# Designing a minibinder for a DUF2769 domain-containing protein

The target is a DUF2769 domain-containing protein from the Patescibacteria group.

Target sequence: MPRVTLDEKNLRHCRCPYCPVQDKSECTKKNAELKKDSDKLYCSTGKSSCTDLNEKERCICPTCLVWSEYDLSGLYYCTKGSADDNG

Starting binder sequence: GKHIAEDPHMFVYERIKGMPRIYARILVKAHNYIPLSKRDRRLLRKLIRKLRRKDRPEDRRAIRIIKNLLN

The two are predicted to dock like this:
């Protein structure tokens, strides 16, 4: 069971859809339009399937209730893996 | 260009990320419009005092942002 649970509360609180890393990814935008639900909770599910994520964009995990509530210390879970792999 | 407006929350976080984590937690609450408790407000005022002791321009800006959260 992952450290960050994949549930409705965490999906609602996740700030990743507002993150510049996601906002500047054409792959992420296409996935969102197709309702693939792959633009949220990377800290729970691990790396995004998208390869166009730019780590030079500012990660906003420090604005996120999920990050705060689960006492996470990492950033860029979308490119580096879940909290289980990345902290 | 590269004239991206800085997110006020991220600006403050960068000034305080080396301090006890309770401050970052309170900032997250405020950013997400969760009401701050009496204790949260007391801690933010303590944070302001800590930042004021350094008296740097960037810390003065962080103080203004934190004060707006207390309003």
């Amino acid at each position: 069971m992952p450290r960050v649970t994949l549930d409705e509360k965490n999906l609602r609180h996740c700030r990743c859809p507002y993150c510049p890393v996601q906002d500047k990814s054409e792959c992420t935008k296409k996935n969102a339009e197709l309702k693939k639900d792959s633009d949220k909770l990377y800290c729970s599910t691990g790396k995004s399937s998208c390869t166009d994520l730019n780590e030079k964009e500012r990660c906003i995990c420090p604005t996120c209730l999920v990050w705060s509530e689960y006492d996470l210390s990492g950033l860029y879970y979308c490119t580096k893996g879940s909290a289980d792999d990345n902290g | 260009g590269k004239h991206i407006a800085e997110d006020p929350h991220m600006f403050v976080y960068e000034r305080i990320k080396g301090m006890p984590r309770i401050y970052a937690r309170i900032l997250v609450k405020a950013h997400n419009y969760i009401p701050l408790s009496k204790r949260d407000r007391r801690l933010l005022r303590k944070l302001i005092r800590k930042l004021r002791r350094k008296d740097r321009p960037e810390d003065r800006r962080a103080i203004r942002i934190i004060k707006n959260l207390l309003n």

Every structure and binding outcome here is a prediction from a modelled interface, not a measurement.

## Polar contacts on binder helix 2

How would binding to the target shift if the binder took on R25K?

Result: It is predicted to strengthen, and this variant becomes the current lead. On helix 2, R25 forms a salt bridge with target D71. Lysine keeps that bridge and adds a hydrogen bond to the backbone of target S68, while binder R21 gains one to the backbone of target W67. The shorter positive side chain may fit this spot better.

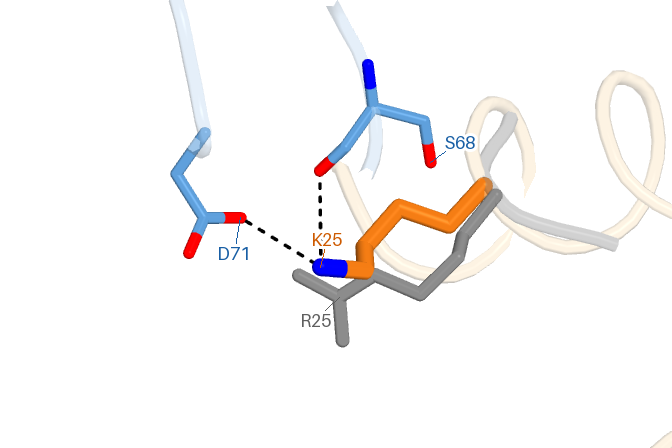
R25K beside target S68 and D71, with the old side chain in gray, the new one in orange and target residues in blue. Here and below, any dashes link polar atoms that lie close in one sampled model; only those that persist from model to model count as bonds in the text.

Is H31F a favourable mutation for binding the target?

Result: No, it is predicted to be unfavourable. H31, on helix 2, hydrogen-bonds to target R15 and rests against T63, whereas phenylalanine makes no lasting contact. Binder H9, M10 and Y13 also lose contacts, although D7 gains a salt bridge with target R15. The larger, nonpolar ring may unsettle the surrounding interface.

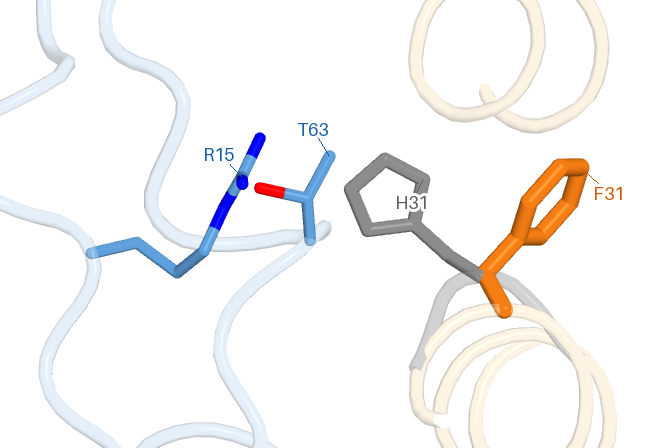
H31F with target R15 and T63.

## Around the target's P62 to S68 stretch

What is the expected binding outcome of M10Q/V28H relative to the current lead?

Result: Likely much impaired. In the lead, M10 on helix 1 lies against target R58, P62 and T63, and V28 on helix 2 against T63, L65 and S68. The variant cannot be placed reliably on the target. Both mutations put polar groups where nonpolar side chains were packed, a plausible cause, but their effects cannot be separated here.

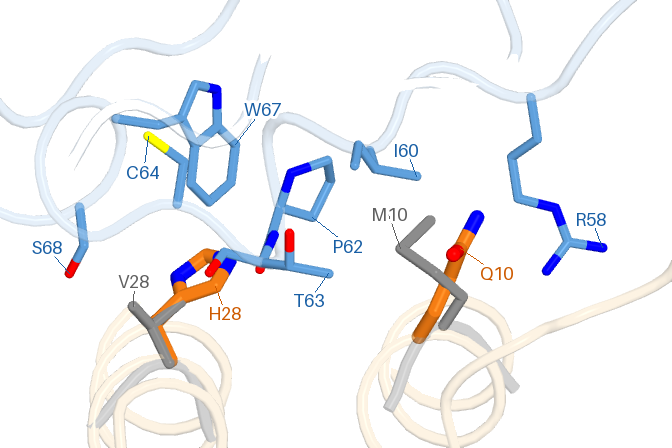
M10Q/V28H laid onto the earlier design's pose, with target residues including R58, P62, T63 and S68.

How would binding change with Y13D?

Result: It is predicted to weaken greatly. The Y13 ring on helix 1 sits against target P62 and W67, and with aspartate no dependable bound arrangement emerges. Proline and tryptophan offer broad nonpolar surfaces, which a short, charged side chain is probably ill suited to cover.

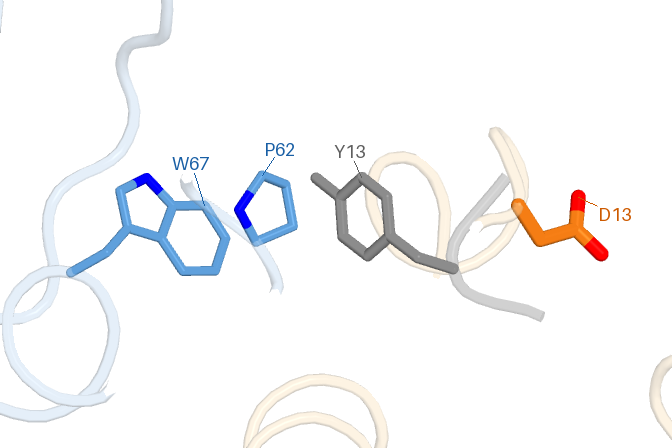
Y13D laid onto the earlier design's pose, beside target P62 and W67.

Would D7Y favour binding?

Result: No, the prediction is unfavourable. D7, on helix 1, has no persistent target contact in this lead. Tyrosine reaches target I60 and hydrogen-bonds to the backbone of target Y18, but binder K25 loses its bond to target S68. New contacts in one place may come at the cost of fit elsewhere.

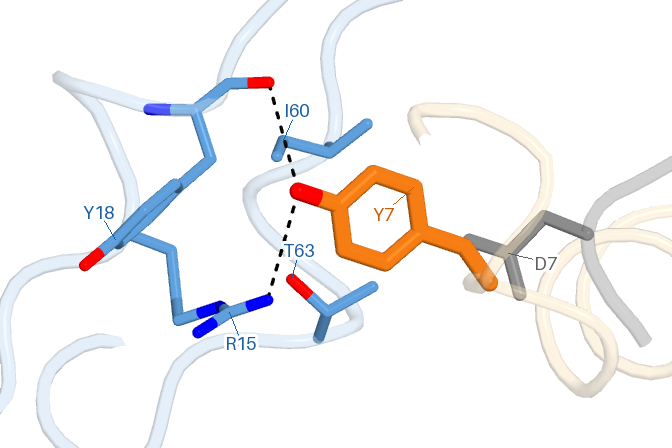
D7Y with target R15, Y18, I60 and T63.

How is V28Q expected to bind compared with the current lead?

Result: Binding is predicted to be severely impaired. Valine nestles against target T63, L65 and S68, while the glutamine variant has no trustworthy placement. A mutation at position 28 is thus damaging on its own. Together with the earlier histidine variant, this suggests a site for a compact, nonpolar side chain.

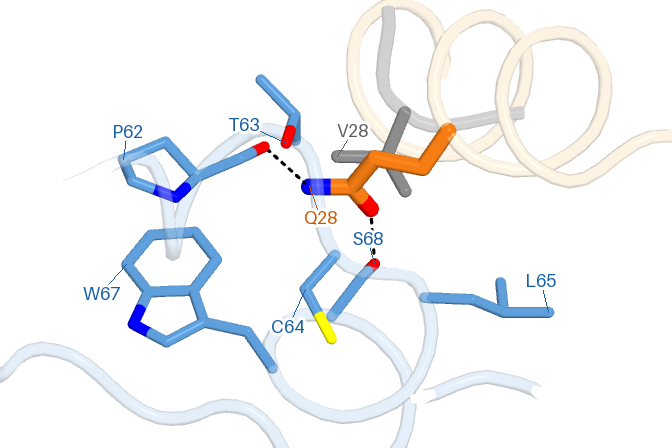
V28Q among target residues including T63, L65, W67 and S68.

What would happen to binding if the binder took on N32T?

Result: It is expected to weaken sharply. N32, on helix 2, hydrogen-bonds to the backbone of target T63 and touches L65. With threonine, the binder's position on the target becomes uncertain. Threonine is also polar, but it is shorter and branches near the backbone, so it may be unable to make the same bond.

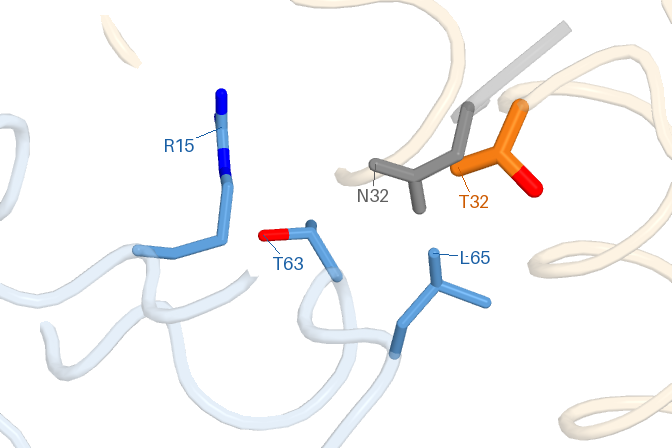
N32T with target R15, T63 and L65.

Is H9N/H31F a favourable pair of mutations?

Result: No, it is modelled as unfavourable. On helix 1, N9 retains the contact H9 makes with target T63 but drops the hydrogen bond to the P62 backbone. F31 again gives up target R15 and T63. Binder R21 and K25 lose polar contacts too, while D7 pairs with target R15. Since H31F is unfavourable alone, the part played by H9N is unclear.

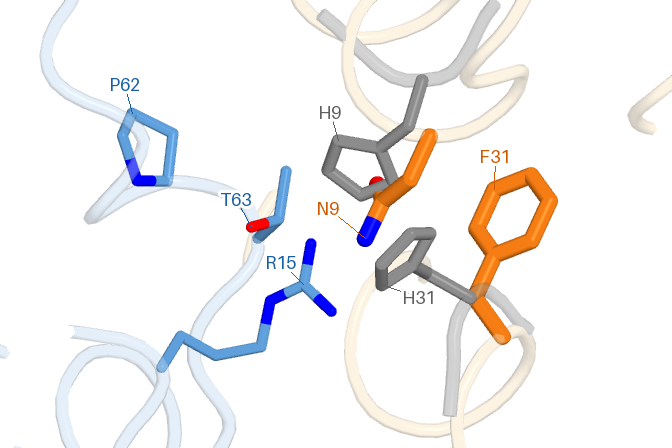
H9N/H31F with target R15, P62 and T63.

## The interface rim and the binder's outer surface

What binding outcome is expected for P8E/K50E relative to the current lead?

Result: Likely much improved, and this variant, which retains R25K, becomes the current lead. Neither position 8 on helix 1 nor position 50 on helix 3 holds a target contact before or after. Elsewhere, binder E6 now meets target I60 and H9 settles against target P62, while hydrogen bonds from binder R21 to target W67 and from binder H31 to target R15 disappear.

These contacts do not readily explain so large a gain. Replacing proline may steady helix 1, and the added negative charge may suit a target site bearing R15 and R58, but neither mutation is tested alone.

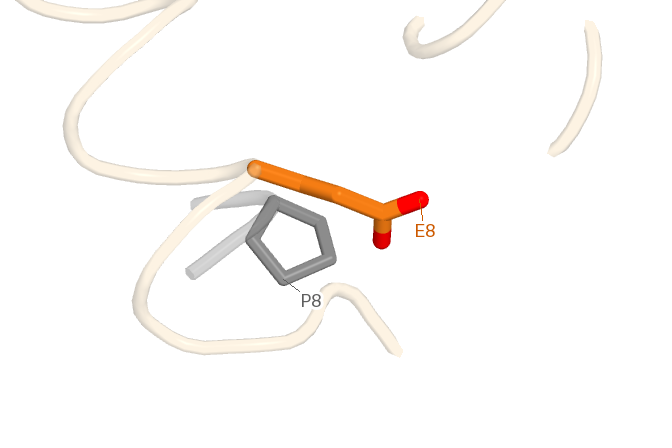
P8E, with no target residue near enough to be drawn.

How would binding shift with E6D/N32Q?

Result: It is predicted to weaken. On helix 1, D6 trades the packing of E6 against target I60 for a salt bridge with target R15. Q32 keeps the asparagine's contacts with target T63 and L65, and binder M10 picks up target I60. Both mutations preserve chemistry while altering length, so reach may matter at one or both positions.

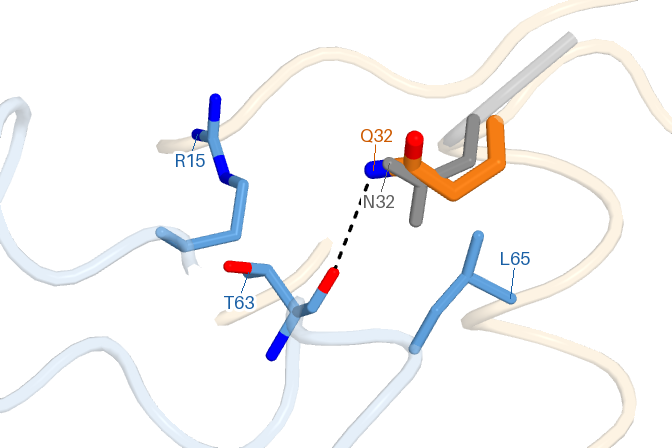
N32Q with target R15, T63 and L65.

Does H31F/D59Y help the binder engage the target?

Result: No, it is predicted to be unfavourable. F31 loses the histidine's contact with target T63, and position 59 on helix 4 has no stable target contact either way. Binder H9 lets go of target P62, E6 switches from target I60 to R15, and M10 gains target I60. The loss at H9 echoes H31F alone, although an effect of D59Y cannot be excluded.

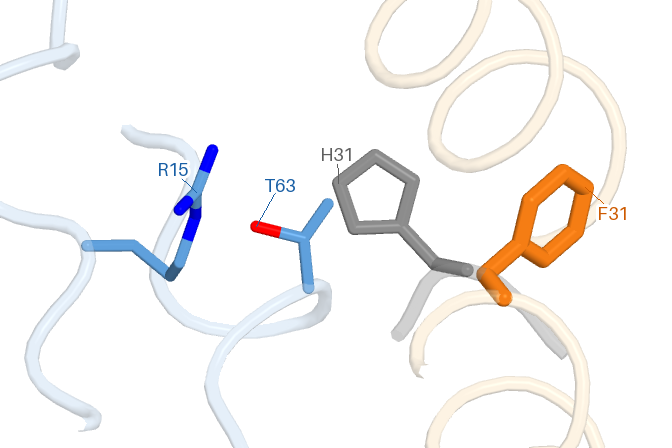
H31F beside target R15 and T63.

What is the expected outcome of R60K against the current lead?

Result: Likely comparable, so the lead keeps R60. Neither arginine nor lysine at this helix 4 position engages the target. A swap that preserves charge away from the interface probably leaves the binding face undisturbed.

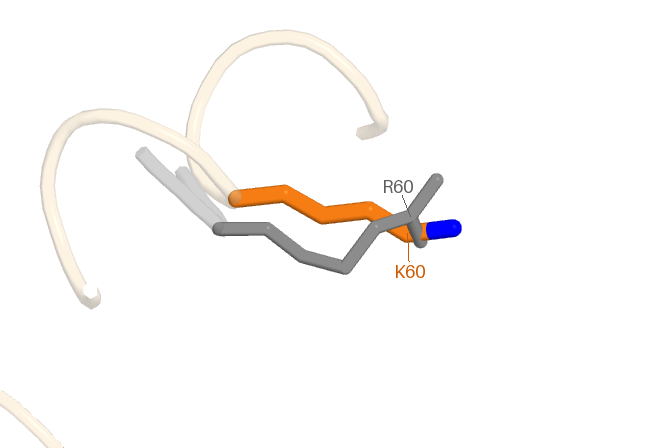
R60K, with no target residue close enough to appear.

## Across the face of binder helices 1 and 2

How would binding respond to Y13M?

Result: It is predicted to stay about the same, and the lead keeps Y13. Methionine covers target P62 and W67 as tyrosine does. Binder M10 gains target I60, while H9 and V28 lose packing against target P62 and T63, respectively. Set beside Y13D, this suggests that position 13 needs nonpolar bulk and reach more than an aromatic ring.

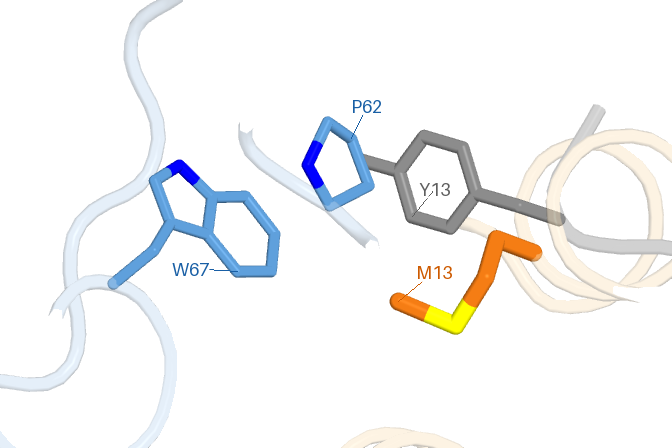
Y13M with target P62 and W67.

Would Y13L/I34G be favourable for binding?

Result: No, it is predicted to be strongly unfavourable. L13 touches target P62 but no longer W67, and glycine removes the contact between binder loop residue I34 and target L65. Binder E6, H9 and V28 lose some packing as well. Uncovering two hydrophobic target residues is a plausible cause, though the share of each mutation is unknown.

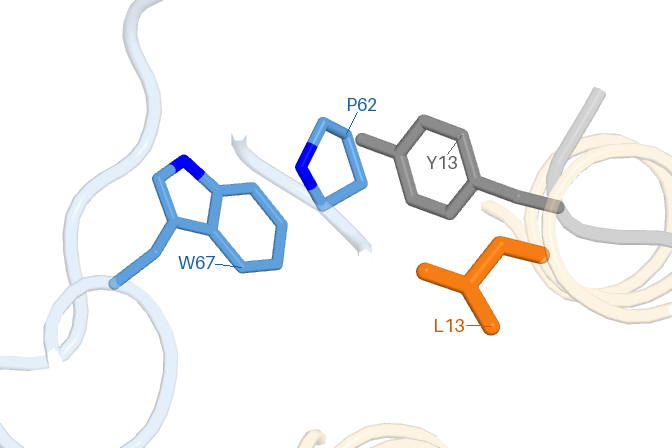
Y13L with target P62 and W67.

How is E6F/D7E expected to compare with the current lead?

Result: Predicted binding is greatly impaired. F6 extends the contact at target I60 to R58 and T63, and E7 preserves the salt bridge that D7 makes with target R58 in this lead. Binder M10, however, loses target T63. Phenylalanine may crowd M10, or the lost negative charge may matter, but the contacts do not account for the size of the drop.

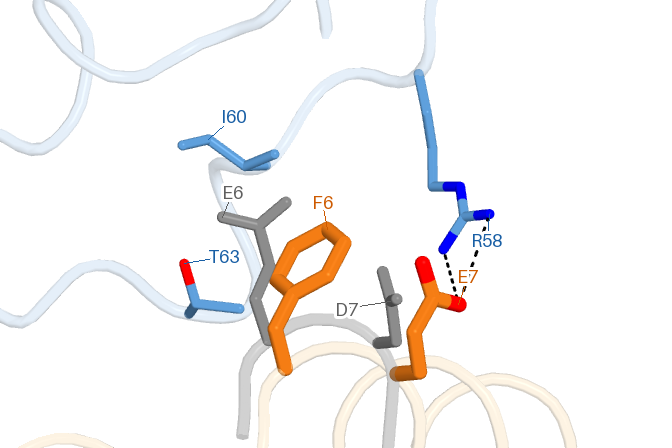
E6F/D7E with target R58, I60 and T63.

How would binding shift if the binder took on H31E?

Result: It is expected to weaken. Glutamate keeps the histidine's contact with target T63 and adds packing and a salt bridge with target R15. Binder E6 also pairs with R15, while H9 loses its packing against target P62. The contacts give no clear reason, although every variant that replaces H31 also disturbs the meeting of binder H9 and target P62.

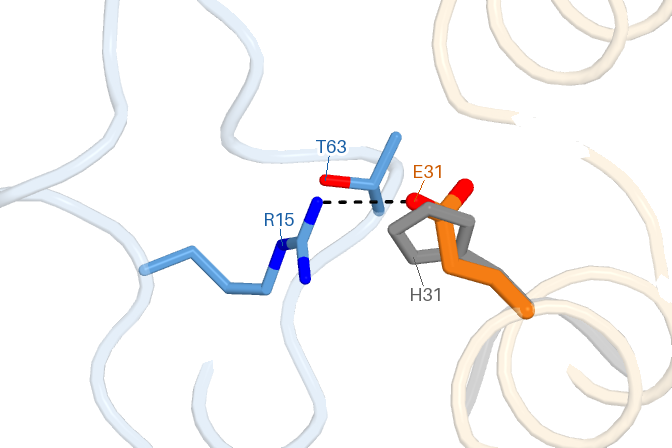
H31E with target R15 and T63.

Is M10F a favourable mutation?

Result: No, the computed effect is unfavourable. Phenylalanine retains the methionine's contacts with target R58, P62 and T63 and adds I60, but binder E6 loses its own contact with I60. A rigid ring may adapt to this surface less well than flexible methionine, displacing a neighbour as it fills the space.

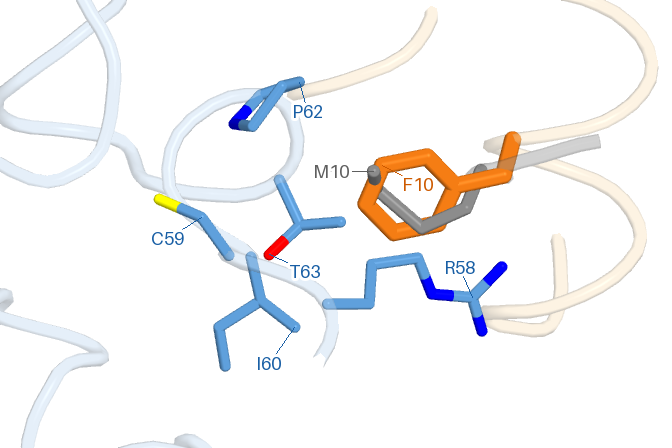
M10F with target R58, C59, I60, P62 and T63.

What binding outcome is expected for R21P/K25L relative to the current lead?

Result: Likely severely impaired. In the lead, R21 lies against target D71 and hydrogen-bonds to the backbones of D71 and L72, while K25 bonds to target S68 and pairs with D71. The variant yields no reliable bound structure. It removes both positive charges near this aspartate, and proline may also distort helix 2, so either mutation or both could be responsible.

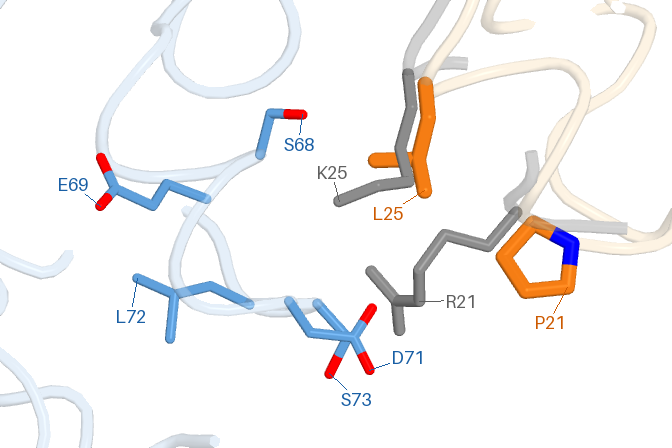
R21P/K25L with target S68, E69, D71, L72 and S73.

## The interface as a whole

The best design overall carries P8E/R25K/K50E. It is predicted to bind far better than the starting binder, and its interface is modelled with confidence.

Final binder sequence: GKHIAEDEHMFVYERIKGMPRIYAKILVKAHNYIPLSKRDRRLLRKLIRELRRKDRPEDRRAIRIIKNLLN

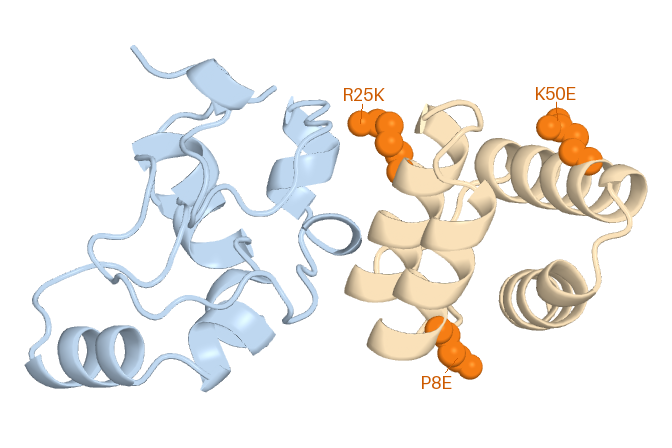
The whole final complex, with the target in pale blue, the binder in pale orange and side chains that differ from the start as orange spheres.

At the centre of the site, the predictions favour well-fitted nonpolar side chains: flexible M10 against target R58, P62 and T63, compact V28 against target T63, L65 and S68, and tyrosine or methionine at position 13 spanning target P62 and W67. Binder I34 covers target L65 and seems worth keeping, though it is changed only in a pair.

Around that centre, they favour polar groups with the appropriate reach. Binder H9 and N32 bond to the target backbone at P62 and T63, and histidine outperforms phenylalanine and glutamate at position 31. Positive R21 and K25 face target D71, while acidic E6 and D7 sit by target I60 and R58. Outside the direct contacts, E8 and E50 are favoured together.

The predictions argue against putting polar or charged residues into the nonpolar centre, adding aromatic bulk at binder positions 7, 10 and 31 (and possibly 6), shortening N32 to threonine, or replacing the positive pair near target D71 with proline and leucine. They favour preserving the fit of the whole face over adding a contact at a neighbour's expense.